# Fitting a nanobody to high mobility group B protein 2

A helical phenylalanine lay at the heart of this site, touched by both CDR1 and CDR3 of the starting nanobody. It belonged to the target, high mobility group B protein 2 from the obscura subgroup. All structures and effects on binding described here were computed, and none was measured.

Target sequence: MIHSRAINPYFVFLDQFRDNLKKRNIQNIKPTVVAKMCGQKWREMSKAQKSVYIKKAKENRDSRDSAGKFE

Starting nanobody: QVQLQESGGGLVQAGGSLRLSCAASGRTSSILFIGWFRQAPGKEREFVATVAVSVNTIVYADFVKGRFTLSRDNAKNMVYLQMNSLKPEDTAVYYCGALAGVGISTGGGLYDYWGQGTQVTVSS

Predicted structure:
């Protein structure tokens, strides 16, 4: 469900926000407003709530490292 | 879960006004965006207006500027769309839509919630 390729959990969360706004074709919202919302929400979230984004970021990091094993 | 119920649609002459209402219930504290979308026959659903709840920022689609006003009553979990200067091309089913989530029960996911829609018909 999460399609982000970011290796930072917060940026995985931010990418999900951006993707959902784009999917709904929500216009005229400033990137700074989106960033403020995401930052505020992220700080309010518990470790349990963040865990899916932490896991996805780790999966992305591990995938990138494995791909780099070829000469 | 979030439930949304629209009301206020109807038939109105061009130049007229209508006010749409959306009642939100359920896990309303999880709502990040709530607003209005519309779908005319044979067209894709299109964005009309929304509020970014945590920052109380309202944005509108380009075609709406100056004619429609989104407002809220947080105590009643109500969102309104005041539509003025209506045109025949505004004829559509209007949906209340919300983006919500990030709770433990959702695994951190974000979900769309939609009402059943209310018909707005603008005669020439």
């Amino acid at each position: 469900m999460i399609h982000s390729r970011a290796i930072n959990p917060y940026f995985v969360f931010l990418d999900q926000f951006r993707d959902n706004l784009k999917k709904r074709n929500i216009q005229n919202i400033k990137p700074t407003v989106v960033a403020k919302m995401c930052g505020q929400k992220w700080r309010e979230m518990s470790k349990a709530q963040k865990s899916v984004y932490i896991k996805k970021a780790k999966e992305n990091r591990d995938s990138r490292d494995s791909a780099g094993k070829f000469e | 879960q979030v439930q949304l119920q629209e009301s206020g649609g109807g038939l109105v002459q061009a130049g007229g006004s209508l006010r749409l209402s959306c009642a939100a219930s359920g896990r309303t504290s999880s709502i990040l965006f709530i607003g209005w979308f519309r779908q005319a026959p044979g067209k894709e659903r299109e964005f009309v207006a929304t509020v970014a709840v945590s920052v109380n920022t309202i944005v509108y689609a380009d075609f709406v500027k100056g004619r429609f006003t989104l407002s809220r009553d947080n105590a009643k979990n109500m969102v309104y769309l005041q539509m003025n200067s209506l045109k025949p091309e505004d004829t559509a089913v209007y949906y209340c839509g919300a983006l919500a989530g990030v709770g433990i029960s959702t695994g951190g996911g974000l979900y769309d919630y939609w009402g059943q829609g209310t018909q707005v018909t603008v005669s020439s």

Numbering runs sequentially along each chain, without an antibody scheme. Around that phenylalanine, F17, the target offered nonpolar L21, I26, I29 and M37, bordered by N20, R24 and K41. The nanobody's CDR2 met target V33 and M37, while its framework lay along the target's N25–N28 loop.

## S54→Q

S54 in CDR2 only grazed target M37 and Q40. With glutamine there, predicted binding was about the same, and the starting design remained the running best. Q54 rested on target M37 and hydrogen-bonded to E44, but contacts lost elsewhere may have offset this.

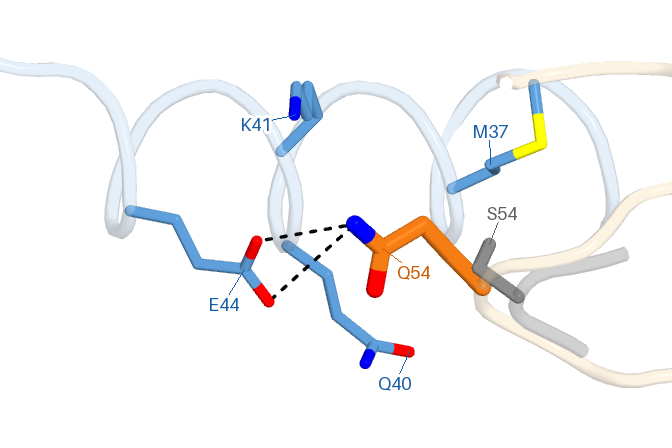
S54→Q beside target M37, Q40, K41 and E44, with the old side chain gray, the new one orange and target residues blue. Throughout, dashed lines are the polar contacts of just the one model drawn; the text follows the consensus of the predictions, so the two can differ.

## T50→Y

T50 in CDR2 sat against target I26. The tyrosine mutant was predicted to bind far more weakly and was dropped. It could not be placed reliably on the target; perhaps the ring was too bulky for the space beside the loop.

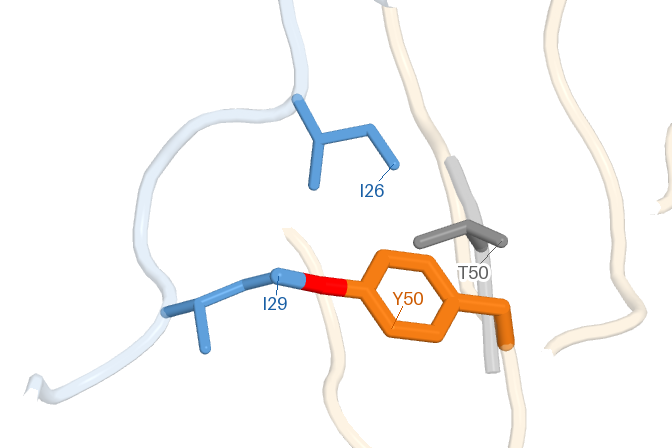
T50→Y near target I26 and I29.

## T57→K

T57, also in CDR2, touched target V33. Lysine made no real difference to expected binding and was not kept. It met the same valine, presumably through the hydrocarbon part of its side chain.

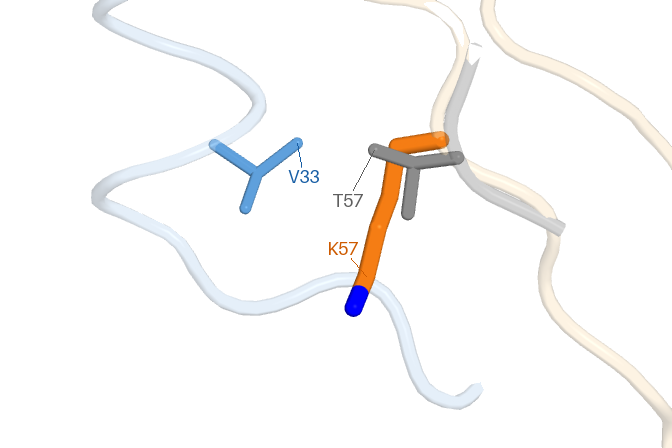
T57→K next to target V33.

## G109→N

G109 in CDR3 brushed target Q16 and Y53. The mutant was predicted to bind about as tightly as the running best, which stood. N109 touched target M1 and hydrogen-bonded to its backbone, but chain ends are often mobile and may make poor anchors.

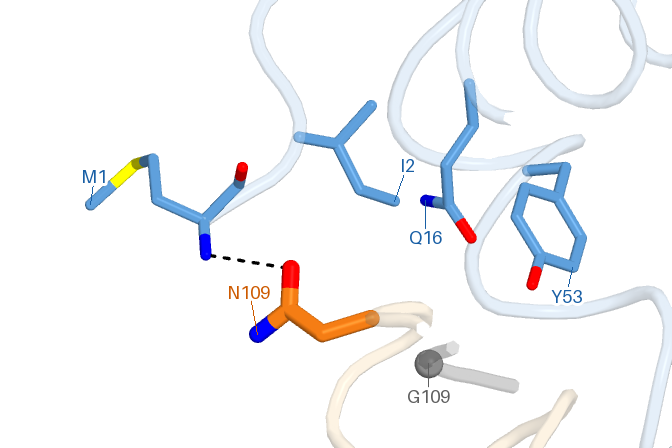
G109→N with target M1, I2, Q16 and Y53.

## V102→T

V102 in CDR3 lay just within reach of target Q49 and Y53. Predicted binding hardly moved, so valine stayed. T102 met target M45 and made a backbone hydrogen bond to Q49, apparently for little net gain.

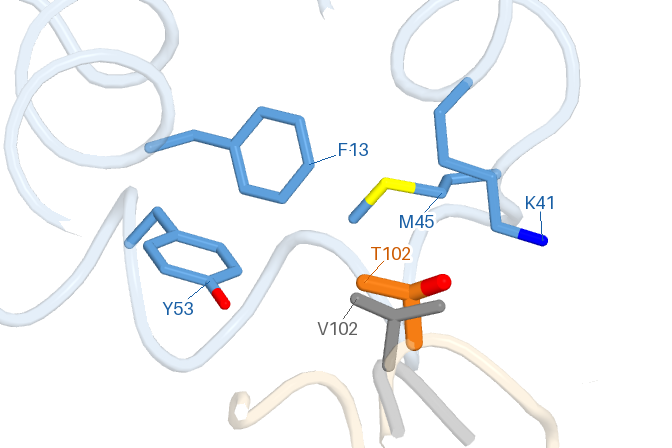
V102→T with target F13, K41, M45 and Y53.

## F33→Y and S54→V

F33 in CDR1 nestled among target F17, L21, I29 and M37, while the binder's S54 skimmed target M37 and Q40. This double mutant was expected to be a stronger binder and became the running best.

Y33 lay against target F17, N20, L21 and I26 and hydrogen-bonded to N20. V54 covered target Q40, K41 and E44. Tyrosine plausibly suited a greasy patch with a polar rim, and valine the hydrocarbon stems of long polar side chains, but neither mutation was tested alone.

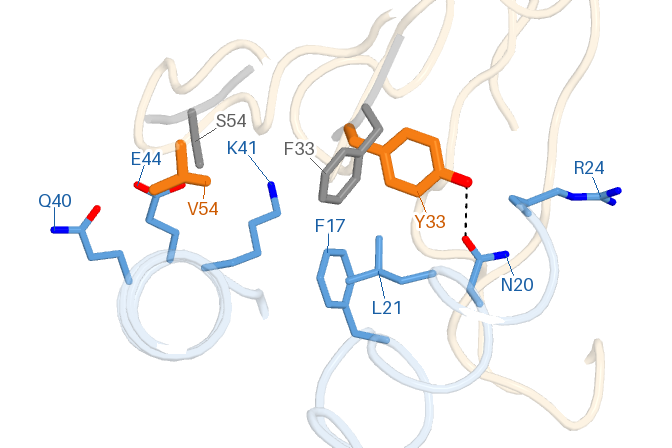
F33→Y and S54→V with target F17, N20, L21, Q40, K41 and E44.

## L32→F and L110→P

L32 in CDR1 contacted target F13, F17, M37 and K41. L110 in CDR3 met target F13, Q16 and F17, with a backbone hydrogen bond to Q16. Replacing both gave a mutant predicted to bind more weakly, and the leucines stayed.

F32 lost target M37, and P110 merely leaned on target Q16. Proline has no backbone NH to donate, which might explain the missing hydrogen bond, though either mutation could have carried the cost.

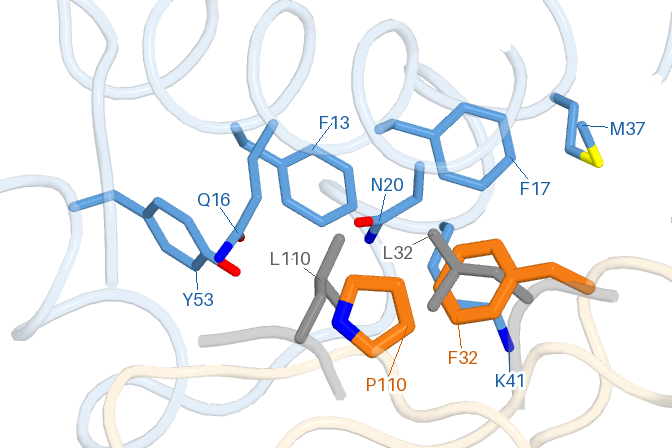
L32→F and L110→P with target F13, Q16, F17, M37 and K41.

## L110→A

Here L110, lying against target F13, Q16 and F17, was changed alone. The mutant was expected to be a much weaker binder and was discarded. Alanine preserved the backbone hydrogen bond to target Q16 but reached neither phenylalanine, suggesting that leucine's value lay in covering those rings.

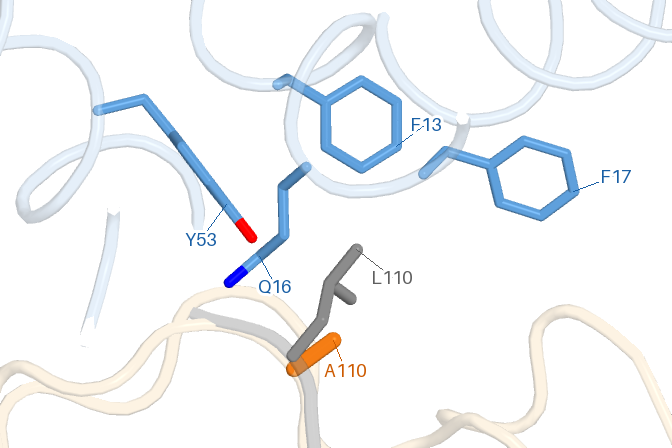
L110→A beside target F13, Q16, F17 and Y53.

## S29→Y and L32→H

In CDR1, S29 made a backbone hydrogen bond to target K41, and L32 spanned target F13, F17, M37 and K41. Far weaker binding was predicted, so neither mutation was kept. Y29 retained the backbone bond, whereas H32 lost target F13 and M37. A polar ring in a nonpolar hollow was the likelier culprit, although it was not isolated.

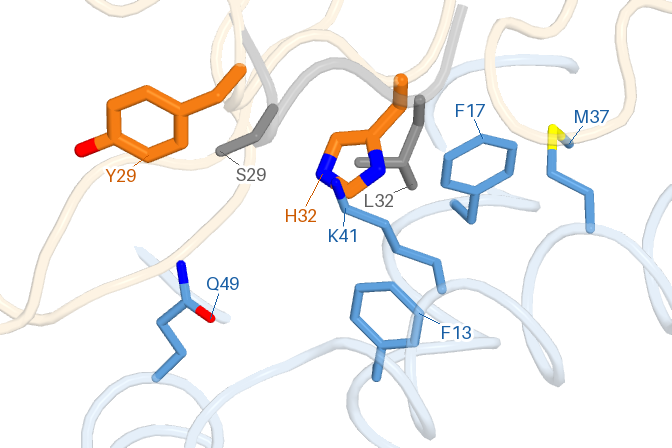
S29→Y and L32→H with target F13, F17, M37 and K41.

## G103→E

G103 in CDR3 had no persistent contact with the target. The glutamate mutant was predicted to bind more tightly and took over as the running best. E103 found no steady partner either, and the binder's D112 lost its salt bridge to target K23, so the contacts did not explain the gain.

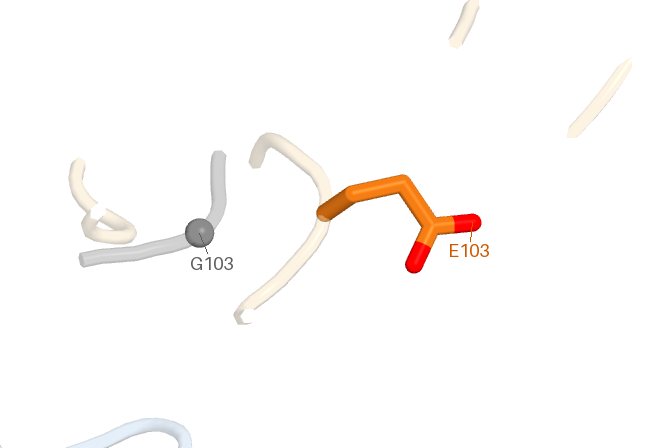
G103→E, with no target residue near enough to draw.

## Y33→N

The binder's Y33 sat among target F17, N20, L21 and I26, hydrogen-bonded to N20. With asparagine, the nanobody was expected to be a far weaker binder, and tyrosine was retained. No dependable bound structure emerged. Asparagine can form hydrogen bonds too, but probably could not fill the space left by the ring.

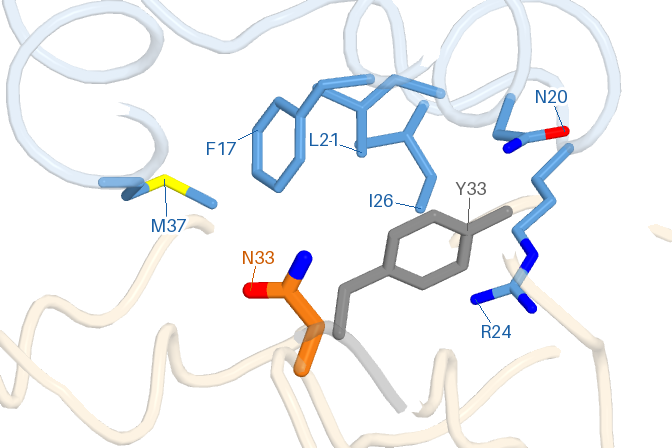
Y33→N amid target F17, N20, L21 and I26.

## L99→M and I104→L

Within CDR3, L99 rested on target F17 and N20, and I104 grazed target A48 and Q49. The pair was predicted to bind much more weakly and was set aside. M99 kept the same partners, while L104 had no steady ones. Such modest contact changes explained neither the size of the loss nor which mutation caused it.

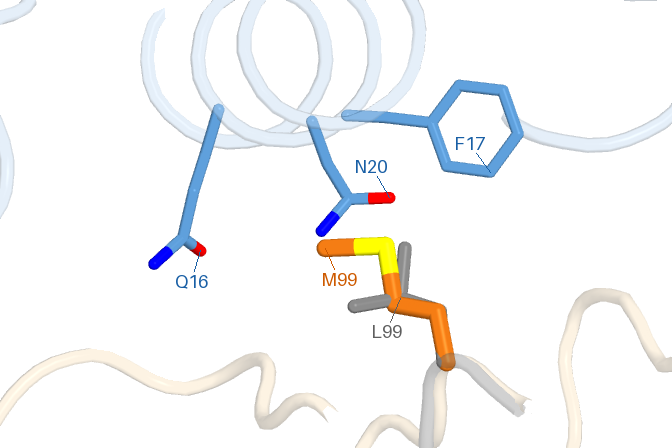
L99→M beside target Q16, F17 and N20.

## T57→I and L110→N

In the running best, T57 touched target V33, and L110 lay on target F13 and Q16. This mutant, expected to be a far weaker binder, was not carried forward. Its position on the target was uncertain. Given the earlier alanine result, losing the nonpolar leucine seemed the more probable cause.

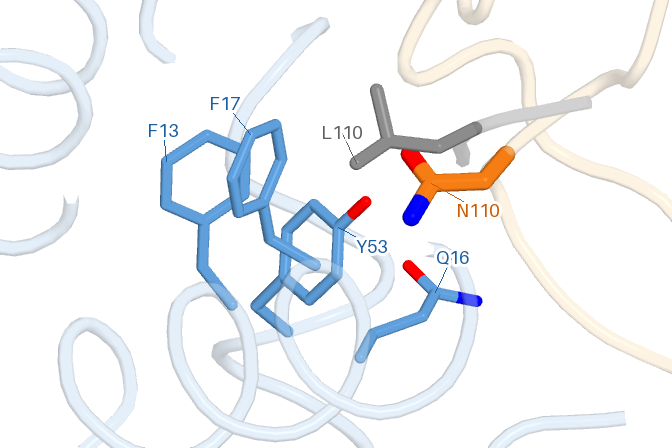
L110→N near target F13, Q16, F17 and Y53.

## A52→L

A52 in CDR2 scarcely reached target I29 and M37. Tighter binding was predicted for the leucine mutant, making it the running best. L52 settled against both residues, probably filling nonpolar space that a methyl group had left open, even though the framework's contacts with target Q27 slipped.

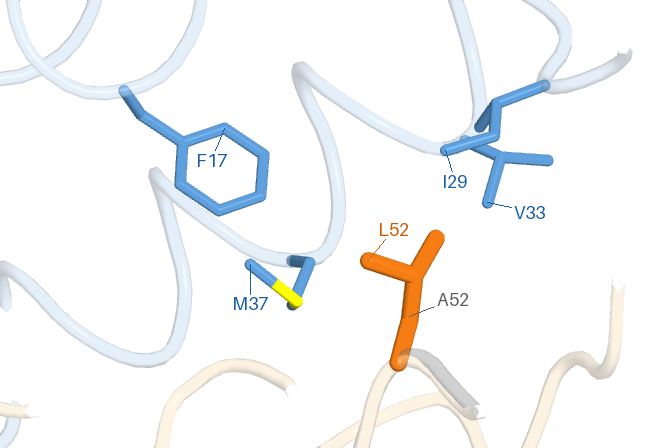
A52→L with target F17, I29, V33 and M37.

## G101→V

G101 in CDR3 lacked any lasting target contact. With valine, the nanobody was expected to be a stronger binder, and this became the running best.

V101 lay against target M45 and Q49, and its neighbours engaged as well. E103 touched target A48, while I104 met target S51 and formed a backbone-to-backbone hydrogen bond with A48. Replacing a flexible glycine may have both added surface and steadied the loop along this helix.

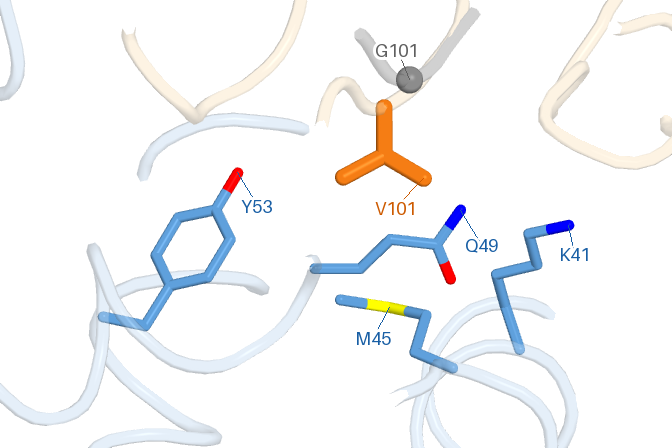
G101→V with target K41, M45, Q49 and Y53.

## S29→F and G109→F

The binder's S29 held target K41 through a backbone hydrogen bond, and G109 skirted target Q16, V52 and Y53. The mutant was predicted to bind more weakly, leaving the running best unchanged. F29 kept its bond and F109 reached target V52, but L32 lost target F13 and I104 its bond to target A48. One or both rings may have nudged the loops out of place.

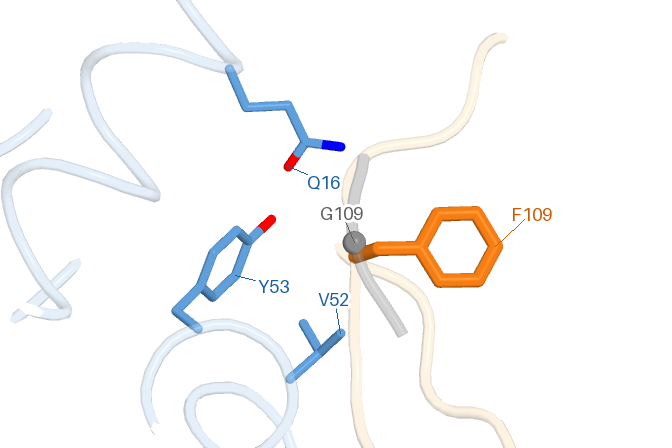
G109→F near target Q16, V52 and Y53.

## S29→Y and L32→K

Both S29 and L32 of the binder engaged target K41, and the leucine also covered target F13, F17 and M37. A much weaker binder was expected, and the mutant was dropped. Y29 lost the backbone hydrogen bond. K32 gave up target F13 and M37 and brought its positive charge near K41, so repulsion plausibly compounded poorer packing, though the mutations' shares were unresolved.

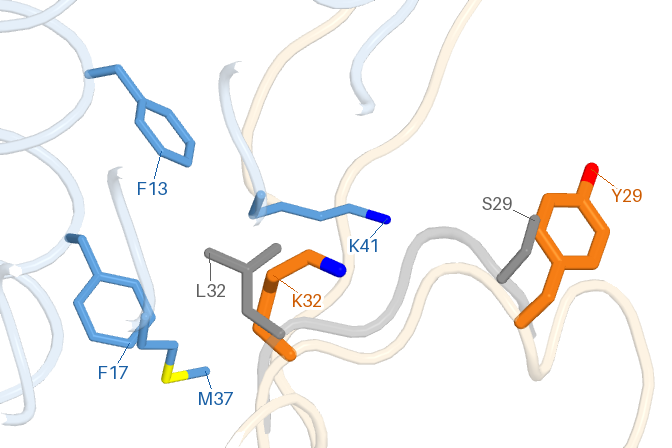
S29→Y and L32→K with target F13, F17, M37 and K41.

## V101→D and D112→S

In CDR3, V101 sat on target M45 and Q49, while D112 hydrogen-bonded to target N20 and formed a salt bridge with R24. Together the mutations were predicted to weaken binding, and neither was adopted.

D101 made only glancing contact, and its loop neighbours released target A48 and S51. S112 hydrogen-bonded to target N20 and R24 but had no charge to offer. Either loss could have mattered.

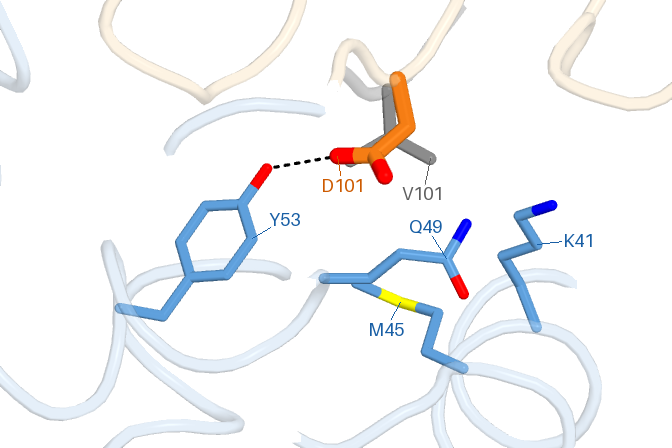
V101→D beside target K41, M45, Q49 and Y53.

## I104→Y

The binder's I104 lay on target S51 and V52, with a main-chain hydrogen bond to A48. The tyrosine mutant was predicted to bind about equally well, so isoleucine remained. Y104 preserved those contacts and added packing and a hydrogen bond with target K55, perhaps too exposed to water to count for much.

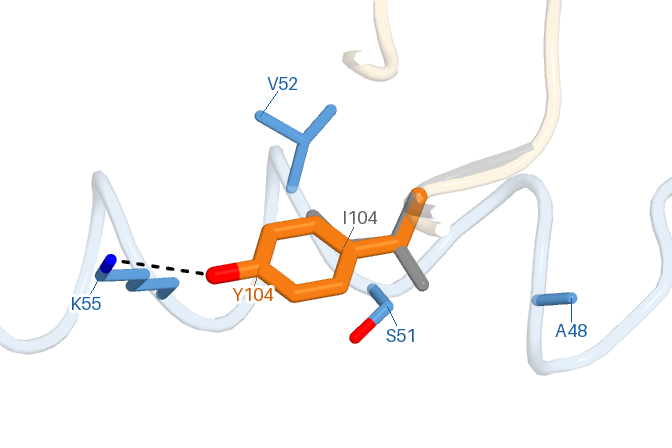
I104→Y with target A48, S51, V52 and K55.

## The final design and what the target favored

The overall best carried F33→Y, A52→L, S54→V, G101→V and G103→E. It was predicted to bind far more tightly than the starting nanobody, with a confidently modelled interface.

Final sequence: QVQLQESGGGLVQAGGSLRLSCAASGRTSSILYIGWFRQAPGKEREFVATVLVVVNTIVYADFVKGRFTLSRDNAKNMVYLQMNSLKPEDTAVYYCGALAVVEISTGGGLYDYWGQGTQVTVSS

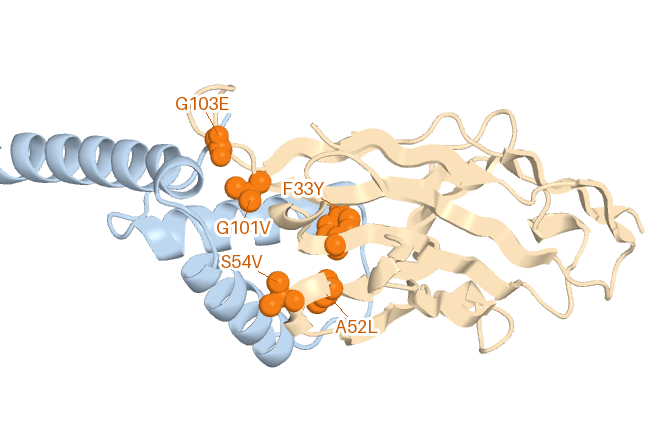
The final complex, with the target pale blue, the nanobody pale orange and side chains that differ from the start as orange spheres.

The predictions favored nonpolar cover around target F13 and F17, supplied by binder leucines 32, 99 and 110, alongside an aromatic residue at 33, where tyrosine also bonded to target N20. They rewarded moderate hydrophobic growth at binder positions 52 and 101: leucine facing target I29, and valine facing target M45. Glutamate at binder 103 helped for unclear reasons. The binder's V54 and its D112, paired with target R24, belonged to the favored arrangement, though their separate contributions were not established.

The predictions argued against shrinking binder residues 33 or 110 and against a bulky ring at 50. Less directly, from double mutants, they disfavored aromatic or positive replacements at 32 and an acid at 101. Extra hydrogen bonds at the rim brought little; the computed preference was mainly for well-fitted hydrophobic side chains along the target's helices.